# Side-chain replacements in a minibinder against a Panacea domain protein

The target was a Panacea domain-containing protein from Pseudomonadota, possibly one domain of a longer chain.

Target sequence: MNQVCAAMPKVKAIGHNQSAQTGYRDRITVPACFAFLSDYETLAHNALSIVATAGTHNEEAMLVSHEREKMINAIIYFANHTRHLGKIKLFKLLYLLDFEHFRQTGRSVTGLDYRAWKFGPVPVALEQEWEEPEADMAQAIRIEPERVIDYVRETVAAQTEFDDSHFSNRELRIMANLAEQYRDELSHRMIDVTHAENGAWARVWNGGRGFDQPIDYAMSLRDDDPHRAAILEFAREHQALVQANQTTRG

The starting design was a three-helix minibinder of 63 residues: SEEKKQELRDQIEEQLNELKKIFGGEADEYIDESLEEIKTASLEELEKELKQAKKERKFWAKQ

The site included target loop residues W117, K118, F119, F211 and D212, along with helical residues I88, H188, I191 and H195. Below, residues numbered above 63 belong to the target, and the rest to the binder unless marked otherwise.

All structures and binding outcomes here came from computation rather than measurement. Each variant was compared with its parent, the best design up to that point.

## L16Y and Q63H

L16 had no steady target contact, while the terminal Q63 touched I88 and made backbone hydrogen bonds with R153 and E154. The pair was computed to be favorable and became the parent. Y16 packed on K118, and H63 on I88 and Y151. Either ring could have helped by covering more surface.

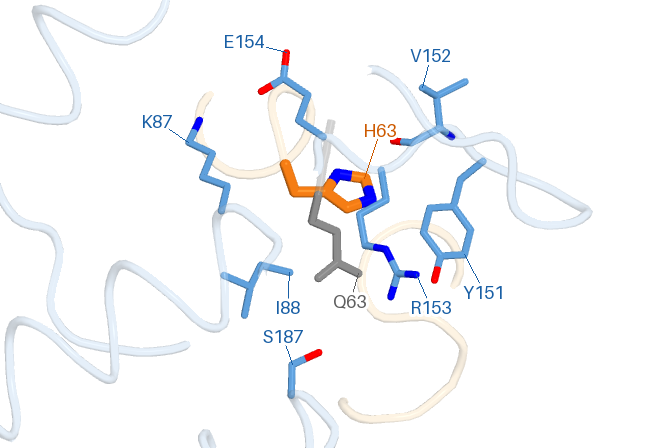
Q63H near target I88, Y151 and R153, with the old side chain gray, the new one orange and target residues blue. These views use one predicted model apiece and draw its polar contacts as dashes; the text follows the consensus of the predictions, so the two can differ.

## Y30F

In helix 2, Y30 packed on I191 and H195 and hydrogen-bonded to D192. Predicted affinity decreased with phenylalanine. F30 touched K118, F119 and H195 but lacked the D192 bond, suggesting that the hydroxyl was useful.

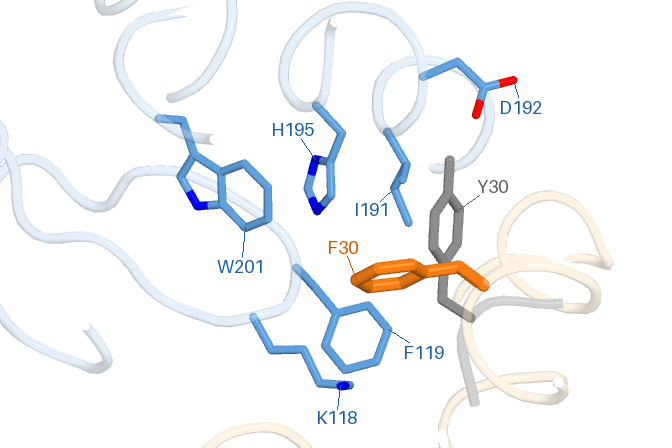
Y30F among target K118, F119, D192 and H195.

## Q52N

Q52, in helix 3, rested on F211. The shorter amide underperformed in silico. N52 still packed on F211, so the contacts offered no explanation.

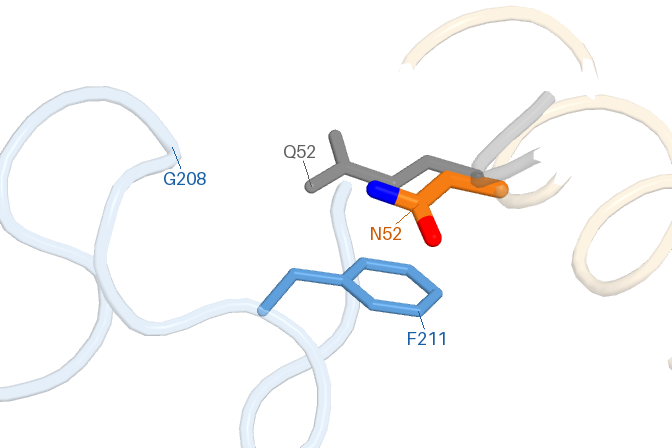
Q52N beside target G208 and F211.

## G24N and Y30F

Loop residue G24 grazed Y151, and Y30 contacted I191, D192 and H195. This variant came out behind in the prediction. The pose shifted: N24 hydrogen-bonded to the V152 backbone, while F30 kept its packing without the D192 bond. S34 also lost its bond to K118, so the polar losses may have outweighed the gains.

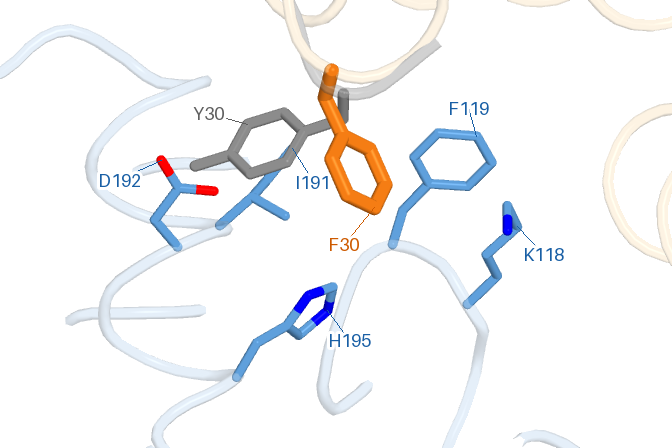
Y30F near target I191, D192 and H195, with the old binder laid onto the new pose.

## Y30N

Asparagine replaced the ring that lay against I191 and H195. The change was predicted to be strongly deleterious. N30 made only a backbone hydrogen bond to K118. Since phenylalanine had cost less, the ring's packing probably mattered in addition to the hydroxyl.

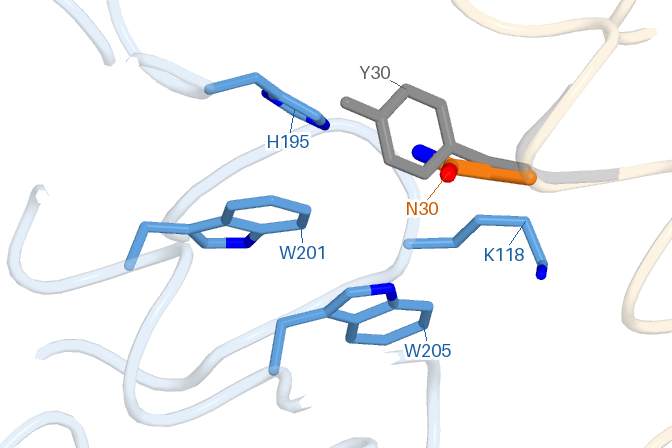
Y30N near target K118 and H195, with the old binder laid onto the new pose.

## Y16L and H63N

Y16 packed on K118, and H63 on I88 and Y151. Replacing both was computed to be highly unfavorable, and no reliable binding mode emerged. Both rings had gone at once, so their contributions remained unresolved.

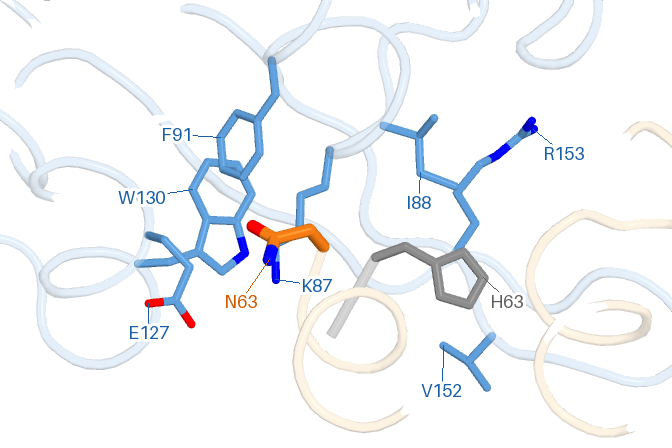
H63N near target K87, I88 and R153, with the variant laid onto the earlier pose.

## F23Y and K62I

F23 sat against I88, F119 and I191, while K62 touched E131. Predicted affinity decreased sharply, and the binder could not be placed with confidence. A hydroxyl may have suited that nonpolar patch poorly, though losing the lysine near an acidic residue could also have hurt.

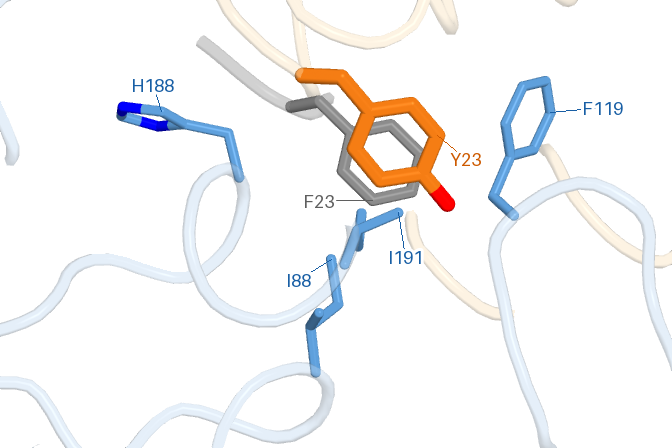
F23Y among target I88, F119 and I191.

## G24N

The glycine that brushed Y151 was now replaced alone. The variant fell far behind in the prediction. N24 packed on Y151, and H63 lost I88. Glycine may have allowed a favorable turn, although the contacts did not explain why this replacement had cost less alongside Y30F.

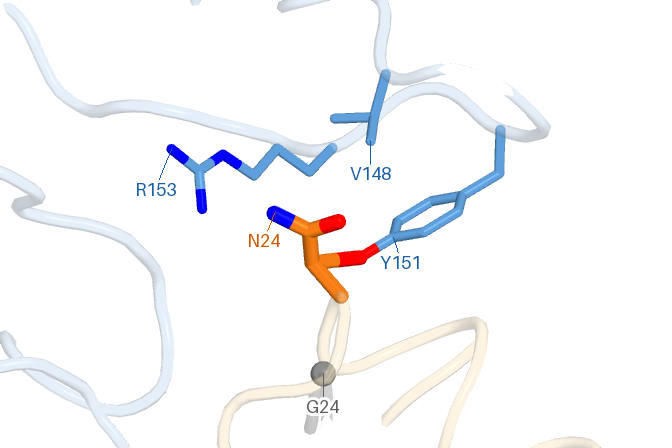
G24N beside target V148, Y151 and R153.

## K55R and H63V

K55 packed on W117 and F211 and formed a salt bridge with D212; H63 touched I88 and Y151. Together the replacements underperformed in silico. R55 kept the lysine's contacts, whereas V63 only skimmed E154, making lost terminal packing the likelier, though unisolated, cause.

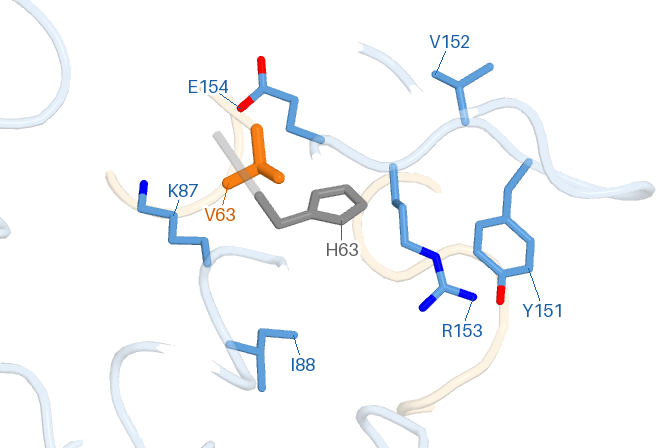
H63V near target I88, Y151 and E154.

## K48I and F59M

K48 had no steady partner, while F59 packed on K87, F91, W117, V122 and E127. Predicted affinity increased, and both replacements were carried forward. I48 made no steady contact either, and M59 retained packing on W117, V122 and E127. Y30 traded its D192 bond for one to the K118 backbone, and K55 lost its salt bridge. Flexible methionine perhaps let the helices settle differently, but the contacts gave no clear reason for the gain.

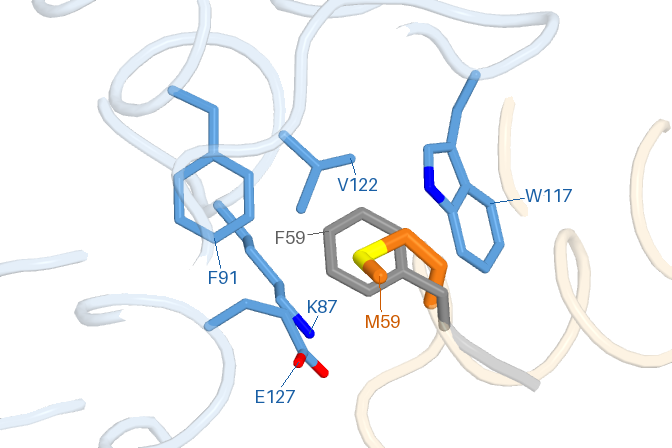
F59M among target K87, F91, W117, V122 and E127.

## E56Q and W60F

E56 packed on W117, K118, F119 and F211 and hydrogen-bonded to the K118 backbone. W60 lay against I88, F91, F119 and V122. The pair was predicted to be severely deleterious, leaving no dependable pose. Removing the charge, shrinking the ring, or both may have disrupted this central region.

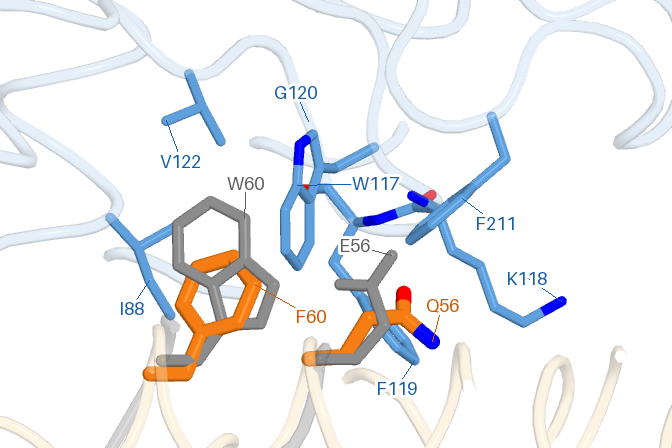
E56Q and W60F near target I88, W117, K118 and F119, with the variant laid onto the earlier pose.

## F23N and Q52W

F23 packed on I88 and F119, and Q52 on F211. This variant underperformed badly in silico, and its placement was uncertain. Asparagine would cover the nonpolar patch poorly, and tryptophan might have crowded the loop around F211; neither was tested alone.

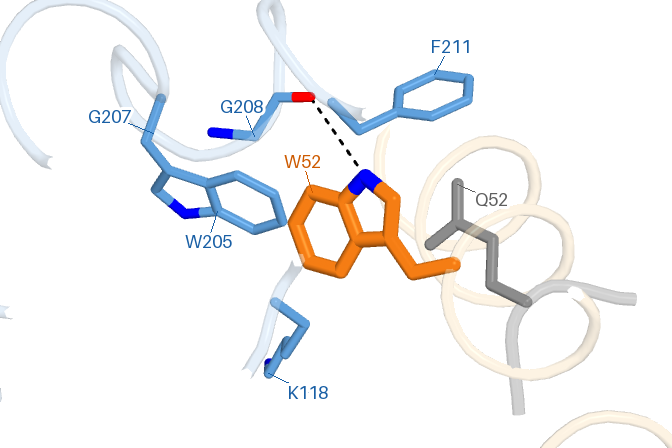
Q52W near target W205, G208 and F211.

## E26Q and S34E

In helix 2, E26 rested on H188 and S34 hydrogen-bonded to K118. The combination was computed to be unfavorable. In a shifted pose, Q26 hydrogen-bonded to H188 and E34 formed a salt bridge with K118. Y30, however, lost its bond to the K118 backbone, which may have offset these gains.

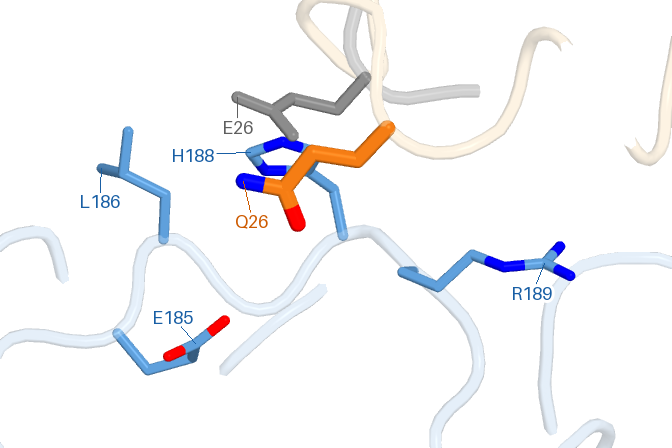
E26Q beside target H188 and R189.

## A27L and Q52N

A27 only just reached F119 and I191, while Q52 lay on F211. The pair came out ahead in the prediction and became the parent. The pose shifted, with L27 packing on I88, F119 and I191, and N52 adding a hydrogen bond to the G208 backbone. Q52N alone had underperformed in an earlier parent, so leucine filling nonpolar space plausibly drove the gain, although the new pose may also have suited asparagine.

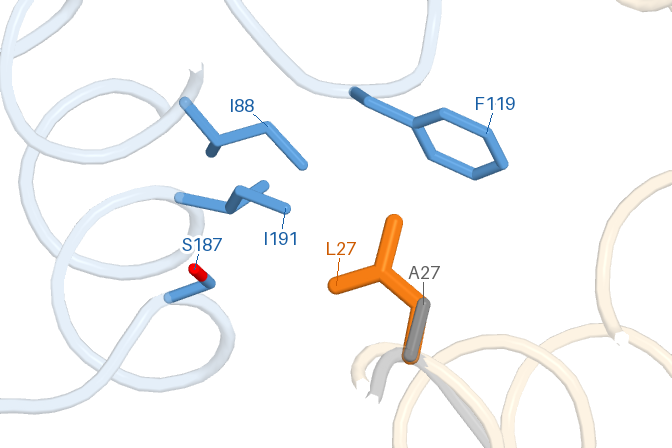
A27L among target I88, F119 and I191, with the old binder laid onto the new pose.

## Y16Q and F23V

Y16 packed on and hydrogen-bonded to K118, and F23 covered I88 and F119. With both replaced, predicted affinity decreased. Q16 made only glancing contact with K118 and F119, V23 had no steady partner, and E56 lost its bond to the K118 backbone. The smaller side chains apparently could not reach across from helix 1.

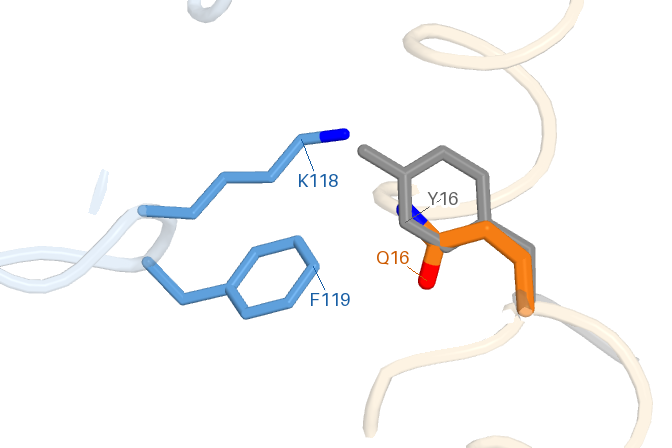
Y16Q beside target K118 and F119.

## L19F

L19, in helix 1, packed on F119. Phenylalanine outperformed it in silico and was kept. F19 touched the same residue, where its broader aromatic face probably fitted the target's ring better.

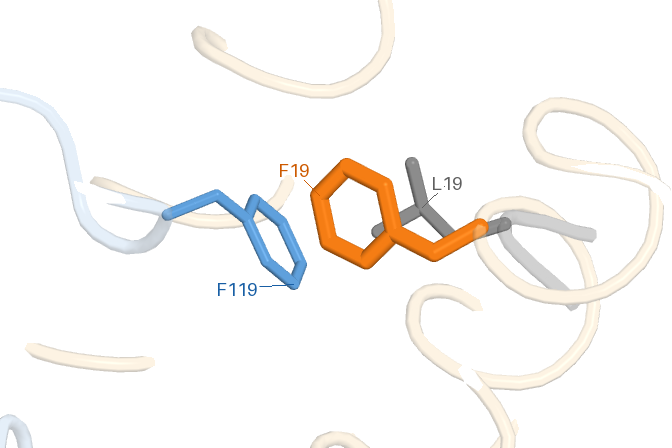
L19F beside target F119.

## L27K

L27 packed on F119, S187 and I191. Lysine was computed to be very unfavorable. K27 found no steady contact, the pose shifted, and E26 lost its hold on Y151, R153 and S187. A charged group was probably ill suited to this largely nonpolar spot.

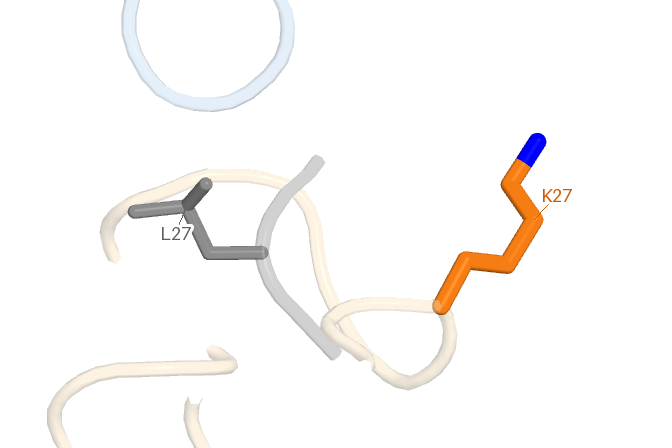
L27K, with the old binder laid onto the new pose and no target residue in view.

## E26N

E26 packed on Y151, R153 and S187 and hydrogen-bonded to S187. Predicted affinity decreased steeply with asparagine. The pose moved, leaving N26 in marginal contact with R153, S187 and H188. Glutamate's reach, its negative charge near R153, or both may have been needed.

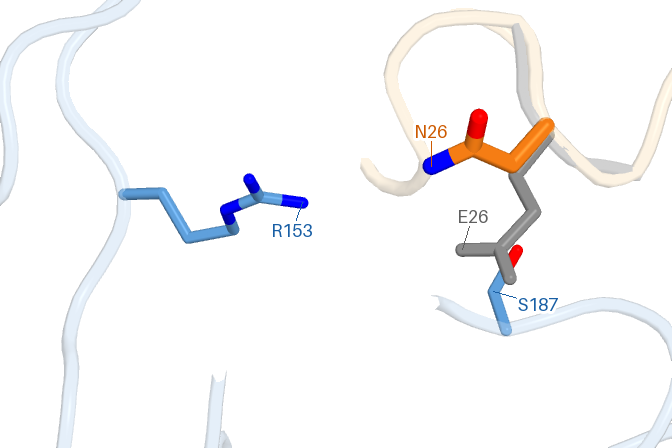
E26N near target R153 and S187.

## The resulting design

The best design overall was the L19F variant, carrying L16Y, L19F, A27L, K48I, Q52N, F59M and Q63H. It came out far ahead of the starting design in the prediction, with a confidently modelled interface.

Final sequence: SEEKKQELRDQIEEQYNEFKKIFGGELDEYIDESLEEIKTASLEELEIELKNAKKERKMWAKH

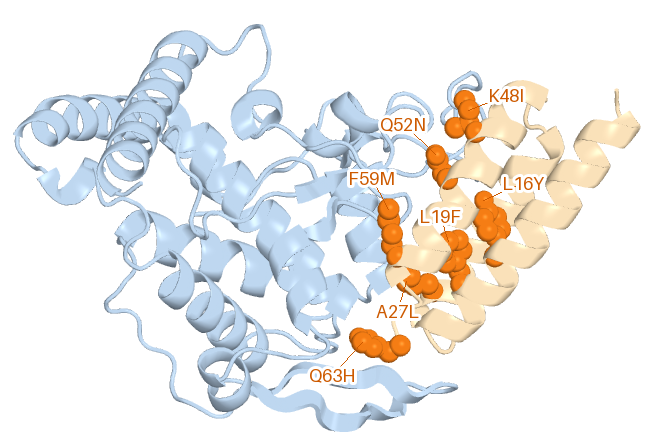
The final complex, with the target pale blue, the binder pale orange and side chains that differ from the start as orange spheres.

## What the predictions favored

The predictions favored enclosing target F119 with large nonpolar side chains: phenylalanine at 19 and 23, leucine at 27 and the ring of Y30, supported by I31. At 30, tyrosine did best, probably because it could both pack and hydrogen-bond. Target K118 was met by Y16, S34, E49 and E56, and glutamate at 26 reached toward R153 and S187.

On helix 3, the favored design kept W60 against I88, F91 and W117, with M59 and N52 near F211. Support for Y16, I48, N52, E56, M59, W60 and H63 came only from combined replacements, so their individual importance was less certain.

The clearest changes to avoid were lysine at 27, asparagine at 24, 26 or 30, and loss of the hydroxyl at 30. Every variant that replaced F23 also fell behind, though always with a second replacement. Added polar contacts did not ensure a predicted gain, and the models generally favored keeping the nonpolar surface around F119 well covered.